# Mutating a minibinder against a DUF1617 family protein

This site on a DUF1617 family protein from Bacillaceae poses a problem of mixed chemistry. Its helices present aliphatic side chains among lysines and glutamates, so a binder must cover nonpolar surface while accommodating charges of both signs. The starting design is a three-helix minibinder of 66 residues. None of these molecules has been made or assayed, and all structures and outcomes are computed.

Target: MKIAIENGKLVGCISVLEKLQIKGLKSIHRTRLANILIENLKRVSKEEEQLKKDHSKKDEKGEAIVIDGKYDVEDMDALKEDMDKFLKETVVIEGGDSPVFLKSVKQSLEESEVEWVGKESYDYAYLYEAFENSENPKEENK

Starting binder: DAVVAFFLDQLREAGEEYSPSEVMPRLDALLDYKRRLAAGEGSPEELERELRRQFEEKDREARAQQ

Computed backbone of the complex, before any changes:
Amino acid sequence: MKIAIENGKLVGCISVLEKLQIKGLKSIHRTRLANILIENLKRVSKEEEQLKKDHSKKDEKGEAIVIDGKYDVEDMDALKEDMDKFLKETVVIEGGDSPVFLKSVKQSLEESEVEWVGKESYDYAYLYEAFENSENPKEENK
Amino acid sequence: DAVVAFFLDQLREAGEEYSPSEVMPRLDALLDYKRRLAAGEGSPEELERELRRQFEEKDREARAQQ
């Protein structure tokens, strides 16, 4: 079982997982997935910083110029275009030979008593669909 | 925990407006709060005040960078 989560959706997915009101082995499985997403978010954060640096004006040593704590971006439209593409790239989470923990988390999402309100419901739906696509892949045009 | 739930909502809202690198420090603060609370490293009230201060500081910094 593999789930794919966009870089830009990691924070929302972590929030949904952490709000699940579960105990015991189900909580261990939820925490395992949440920790995997957190580690990916750390990597994504570093890659985003590098992307901002790459779009920044450089000093005589080739280092990104920082003015008042902000990168001095050379072309904001170019940065925005790259950032939009970057945030839509996905991280893939695999259960390996033991898909039990991903199936456990999906079941916890299905059985959740949390009332997802407003924009939370979109984050919940996004994460749930990532599991649905993994188990019941929709037809791909390939 | 109601404190964790409240700040998770703040984090999710921040994630809608700010990029991963801008929200990561708030997630770090929340994780540190949870670790310290579980380890008994301070009173719950003191830990919540520190977490609130960190979220406010990071939000102010992110707004200043826009």

Mutations are in the binder. Each mutant is built on and compared with the reference, the best design so far, which changes only where stated.

## M24H

M24H is predicted to bind worse. Met24, on binder helix 2, lies against target Leu41, Lys42 and Ser45, whereas the mutant cannot be placed reliably. A rigid imidazole may follow this surface less well than a flexible chain.

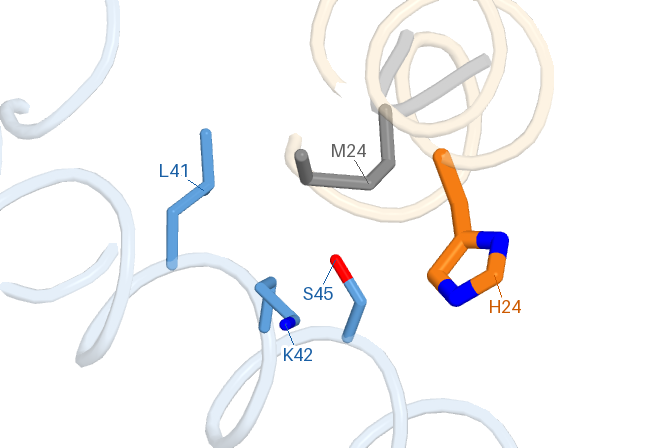
M24H beside target Leu41, Lys42 and Ser45, with the old side chain gray, the new one orange and target residues blue. Each close-up shows one of several predicted models, with close polar atoms joined by dashes; the text follows the consensus of the predictions, so the two can differ.

## E16D + M24V + L27V + D28R

E16D + M24V + L27V + D28R is expected to reduce affinity greatly, and its binding mode is uncertain. The mutations shorten binder Glu16, which pairs with target Lys119, and two helix 2 residues that cover target Leu41 and Ile38. They also put a positive charge near target Lys42. No single cause can be isolated.

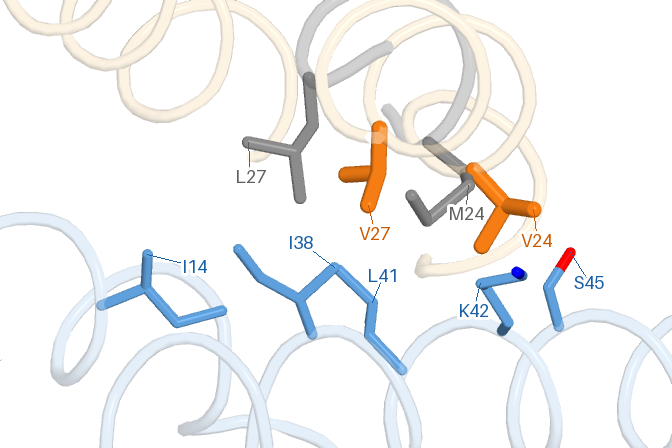
M24V and L27V with target Ile14, Ile38, Leu41, Lys42 and Ser45.

## S19G + S21N

S19G + S21N is computed to be strongly unfavorable. Binder Ser19, in the loop before helix 2, hydrogen-bonds to target Glu48, and binder Ser21 to target Glu48, Glu49 and Lys52. Removing both hydroxyls plausibly disrupts this network, although the mutant has no dependable model.

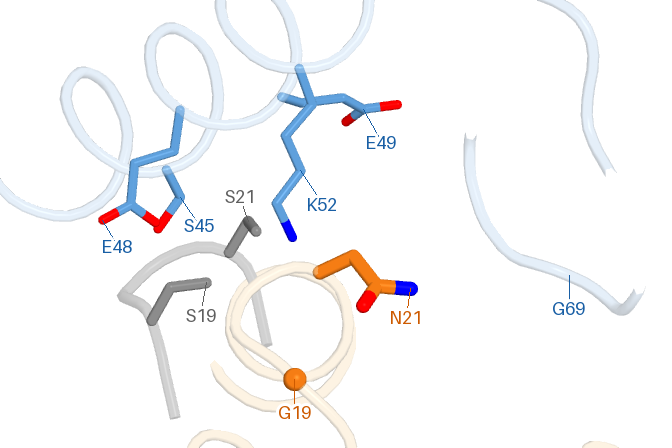
S21N and S19G near target Ser45, Glu48, Glu49 and Lys52.

## E22D

E22D is inferior by the score and leaves the complex poorly defined. Binder Glu22 only grazes target Lys52. Aspartate keeps the charge with less reach, but so marginal a contact explains little.

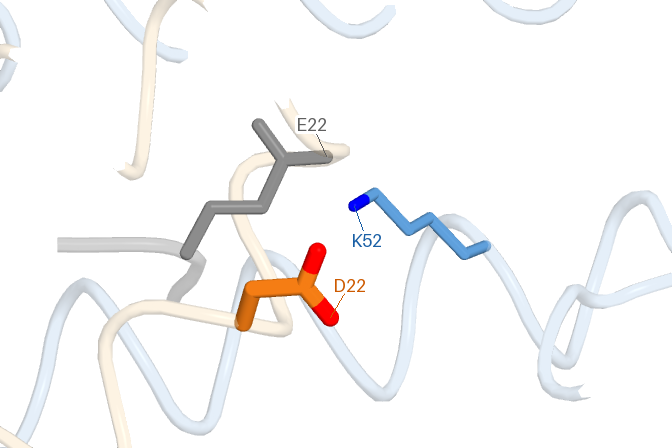
E22D beside target Lys52.

## E17K + Q54K

E17K + Q54K is expected to enhance affinity and becomes the reference. The positions, on binder helices 1 and 3, make no persistent target contact before or after. The added positive charge might act at a distance, but the contacts offer no explanation.

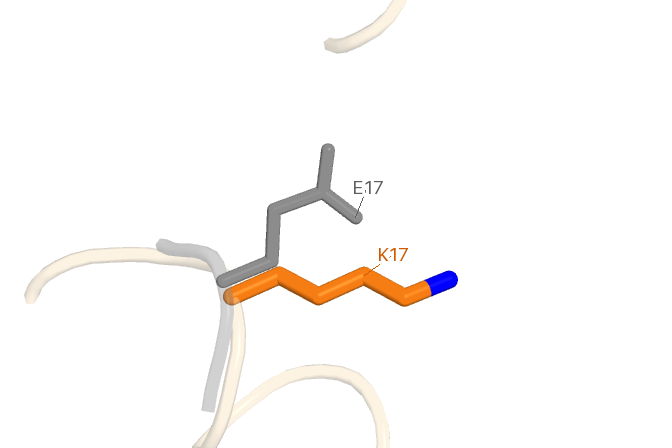
E17K, with no target residue close enough to be drawn.

## P20E + E61R

For P20E + E61R, the prediction is much worse binding, with no trustworthy placement. Binder Pro20 rests on target Leu41, Val44 and Leu87, while binder Glu61 has no lasting contact. A carboxylate on that nonpolar patch is the likelier liability.

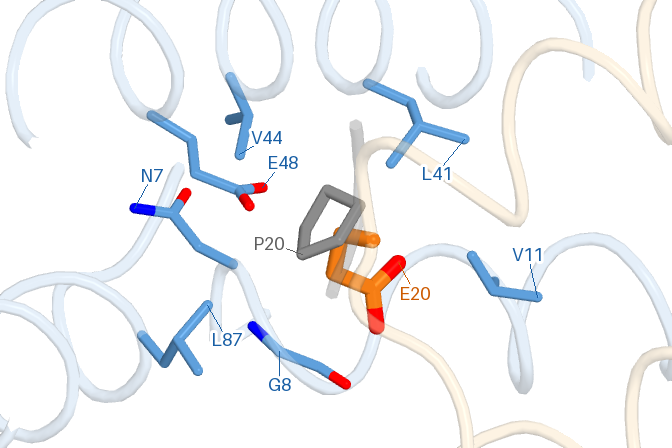
P20E, laid onto the earlier design's pose, among target Val11, Leu41, Val44, Glu48 and Leu87.

## S21G

S21G is computed to be unfavorable. Glycine keeps the backbone hydrogen bond to target Glu48 but gives up the serine's side-chain bonds to Glu48 and Glu49 and its packing on Ser45 and Glu49. These losses probably underlie the decline in this background.

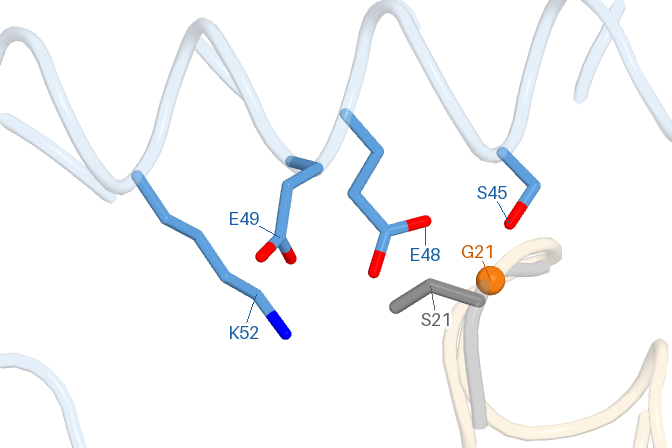
S21G with target Ser45, Glu48, Glu49 and Lys52.

## L8T + S19D + M24W + L31W

L8T + S19D + M24W + L31W is far inferior by the score, and its geometry is unresolved. In the reference, binder Leu8 contacts target Glu18 and Lys19, and binder Leu31 contacts target Ile38. Shrinking Leu8, crowding helix 2 with two indoles and placing an acid beside target Glu48 could each contribute.

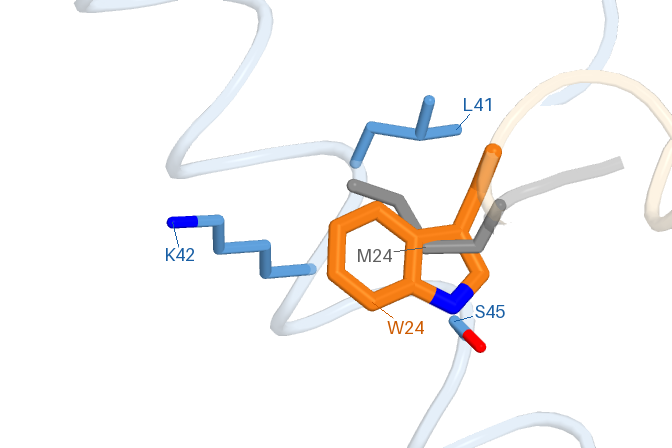
M24W, laid onto the earlier design's pose, against target Leu41, Lys42 and Ser45.

## D9F + P20R + S21F + Q65E

A large loss of affinity is expected for D9F + P20R + S21F + Q65E, which yields no credible complex. Binder Asp9 had paired with target Lys19, and binder Gln65 had touched target Lys70. Two large residues now replace the compact Pro20 and Ser21, perhaps obstructing the approach of helix 2.

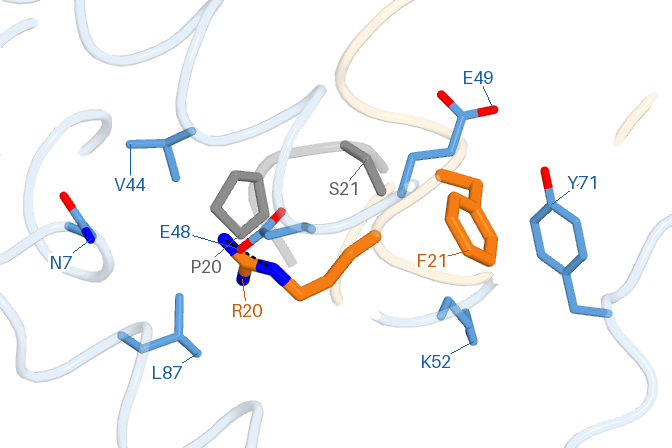
S21F and P20R near target Val44, Glu48, Glu49, Lys52 and Leu87.

## D9F + M24Y

D9F + M24Y is predicted to bind worse. Binder Phe9 forfeits the salt bridge to target Lys19 and merely brushes target Glu120. Binder Tyr24 covers target Leu41, Lys42 and Ser45, but neighboring Pro20 loses target Leu41, and hydrogen bonds to target Glu49 and Lys70 disappear. The ring may be shifting helix 2, though either mutation could be responsible.

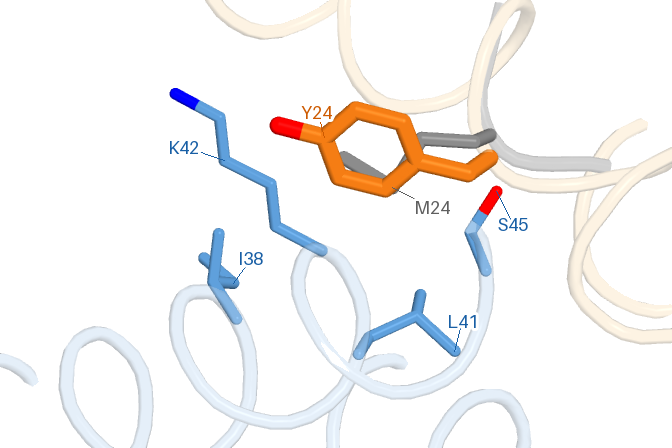
M24Y with target Ile38, Leu41, Lys42 and Ser45.

## P20F + L27Y + L31Y + Q65M

P20F + L27Y + L31Y + Q65M is computed to be highly unfavorable, despite new contacts. Binder Phe20 extends to target Ser45 and Glu48, Tyr27 trades target Ile38 for Val11, Ile14 and Leu41, and Tyr31 hydrogen-bonds to target Glu18. However, binder Ser19 releases target Glu48, and Met65 exchanges target Lys70 for Gly69. Touching more residues need not mean fitting better.

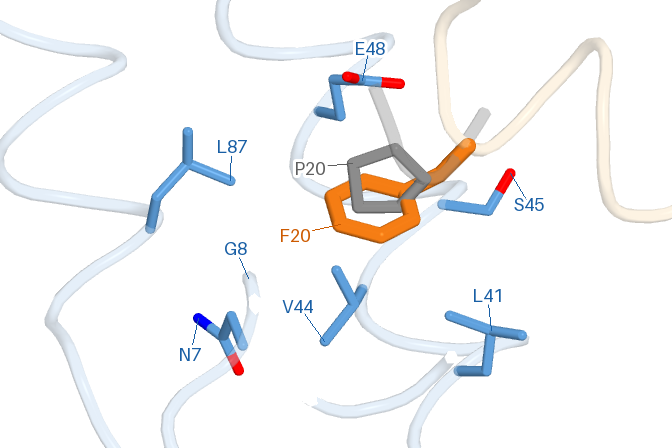
P20F among target Leu41, Val44, Ser45, Glu48 and Leu87.

## R12K + A64E

R12K + A64E is expected to reduce affinity sharply and has no well-defined pose. Binder Arg12, on helix 1, lies along target Ser15, Lys119 and Glu120 and pairs with Asp123. Lysine may not reproduce those contacts, or the new acid at binder position 64, previously without stable contact, may interfere.

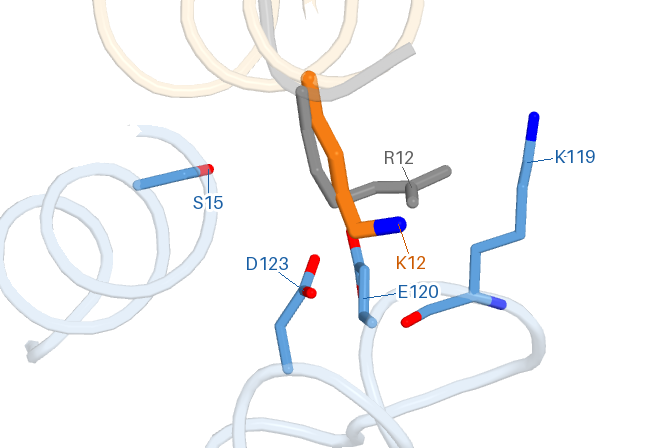
R12K with target Ser15, Lys119, Glu120 and Asp123.

## L8I + R12Y + E16D + S21A

By the score, L8I + R12Y + E16D + S21A is inferior. Binder Ile8 adds target Ser15 to its contacts, and Asp16 retains the salt bridge to target Lys119. Binder Tyr12 replaces the salt bridge to target Asp123 with hydrogen bonds to that residue and the backbone of Lys119 and Glu120. Binder Ala21 lacks the hydroxyl that engaged target Glu48 and Glu49. The polar losses may outweigh the gains.

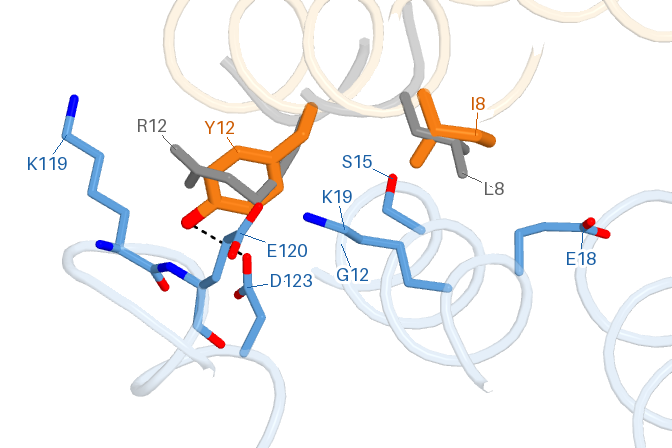
R12Y and L8I near target Ser15, Glu18, Lys19, Lys119, Glu120 and Asp123.

## L8K + S19N

L8K + S19N is predicted to bind much worse, with its placement in doubt. Binder Lys8 puts a charge where leucine packed on target Glu18 and Lys19, and binder Asn19 may miss the serine's hydrogen bond to target Glu48.

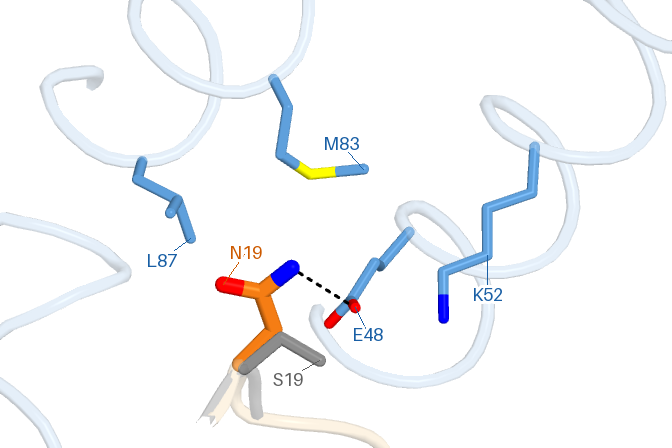
S19N near target Glu48, Lys52, Met83 and Leu87.

## E16I + A64V

E16I + A64V is computed to be very unfavorable, and no convincing complex emerges. Isoleucine cannot keep binder Glu16's salt bridge to target Lys119. Both new residues are also β-branched, which could weaken binder helices 1 and 3.

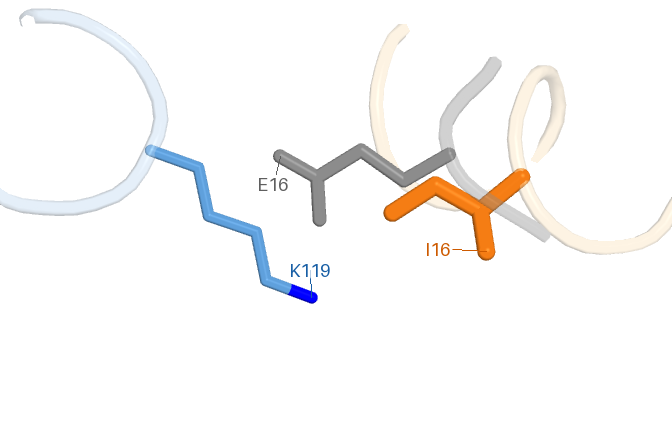
E16I beside target Lys119.

## S21G + L27V + D28N + A62L

S21G + L27V + D28N + A62L is superior by the score and is carried forward as the reference. Binder Val27 contacts target Leu41 in place of Ile38, Asn28 still only skims target Lys42, and Leu62 stays clear of the target. Binder Gly21 keeps just its backbone bond to target Glu48, and Gln65 loses its bond to target Lys70. Since S21G alone was unfavorable, the gain presumably involves the other mutations, perhaps through a reseating of helix 2.

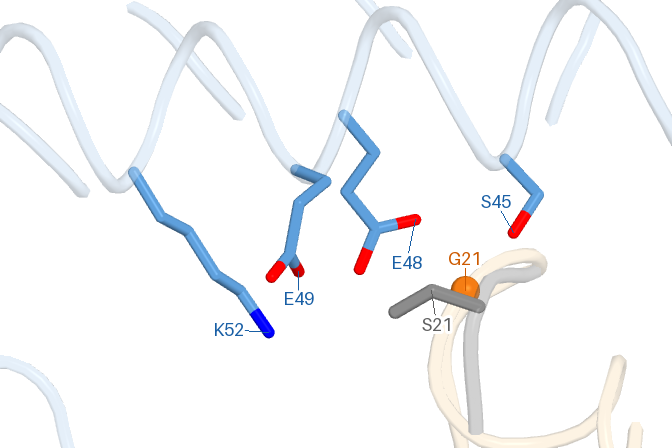
S21G with target Ser45, Glu48, Glu49 and Lys52.

## E16Q + M24E + L31Q + D59L

E16Q + M24E + L31Q + D59L is expected to reduce affinity substantially, and the binder adopts another pose. Binder Gln16 loses target Lys119, Glu24 leaves the Leu41 patch to pair with target Lys46, and Gln31 stays on target Ile38 while bonding to Glu39. Binder Leu59 makes no lasting contact. The new polar pairs apparently fail to compensate for the original fit.

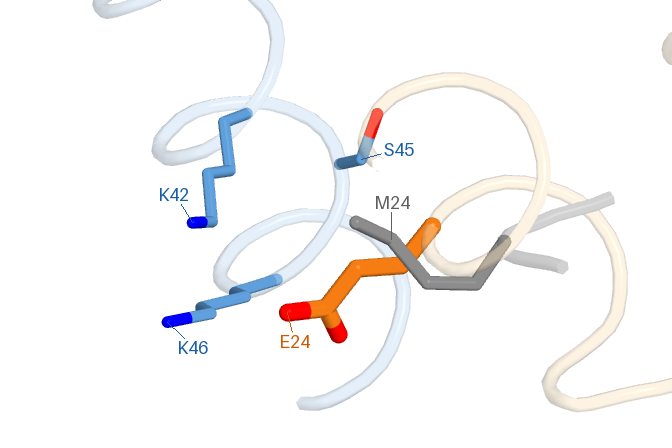
M24E near target Lys42, Ser45 and Lys46, with the old binder laid onto the new pose.

## M24Q

M24Q is predicted to bind far better and becomes the reference. Binder Gln24 touches the same target residues as methionine: Leu41, Lys42 and Ser45. Elsewhere, binder Gly21 gains a backbone hydrogen bond to target Ser45, Pro20 reaches target Gly8, and Leu8 reaches target Lys19. Binder Arg12 loses target Ser15, Glu120 and Asp123. A neutral amide on a flexible, unbranched chain may suit this partly polar patch and let helix 2 settle closer.

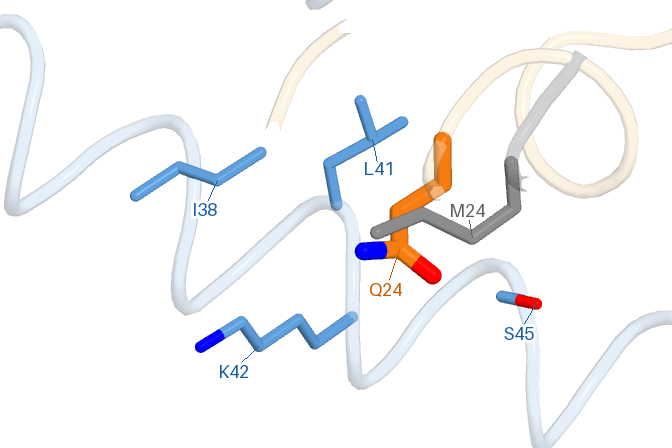
M24Q with target Ile38, Leu41, Lys42 and Ser45.

## The resulting design and what the target asks of a binder

The best design carries E17K + S21G + M24Q + L27V + D28N + Q54K + A62L. It is predicted to bind far better than the starting design, with a confidently modelled interface.

Final binder: DAVVAFFLDQLREAGEKYSPGEVQPRVNALLDYKRRLAAGEGSPEELERELRRKFEEKDRELRAQQ

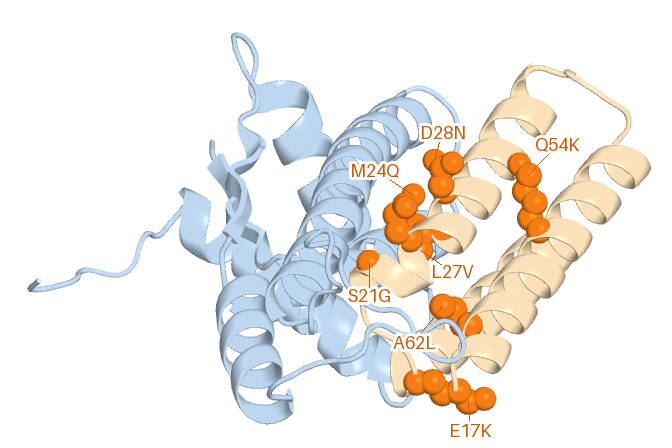
The final complex, with the target pale blue, the binder pale orange and side chains that differ from the start as orange spheres.

The predictions favor an interface carried mainly by binder helix 2, with modestly sized nonpolar side chains. Pro20 meets target Gly8 and Leu87, Val27 covers target Val11, Ile14, Ile38 and Leu41, and Leu31 covers target Ile14, Glu18 and Ile38. On helix 1, Leu8 packs against target Ser15, Glu18 and Lys19. The clearest single preference is glutamine at binder position 24, whose neutral, flexible side chain lies across target Leu41, Lys42 and Ser45.

Polar contacts frame this core. Binder Ser19 and the Gly21 backbone engage target Glu48, while binder Glu22 and Lys34 form salt bridges with target Lys52 and Glu18, respectively. Position 21 favors a small residue, with glycine or serine depending on context. The salt bridges of binder Asp9, Arg12 and Glu16 are absent from the final model and so appear dispensable there.

The predictions disfavor aromatic rings at binder positions 20, 24, 27 and 31, charges at 8, 20 and 24, replacement of Ser19 and shortening of Glu22. Apart from M24H and E22D, these warnings rest on combined mutations and remain tentative for any one position.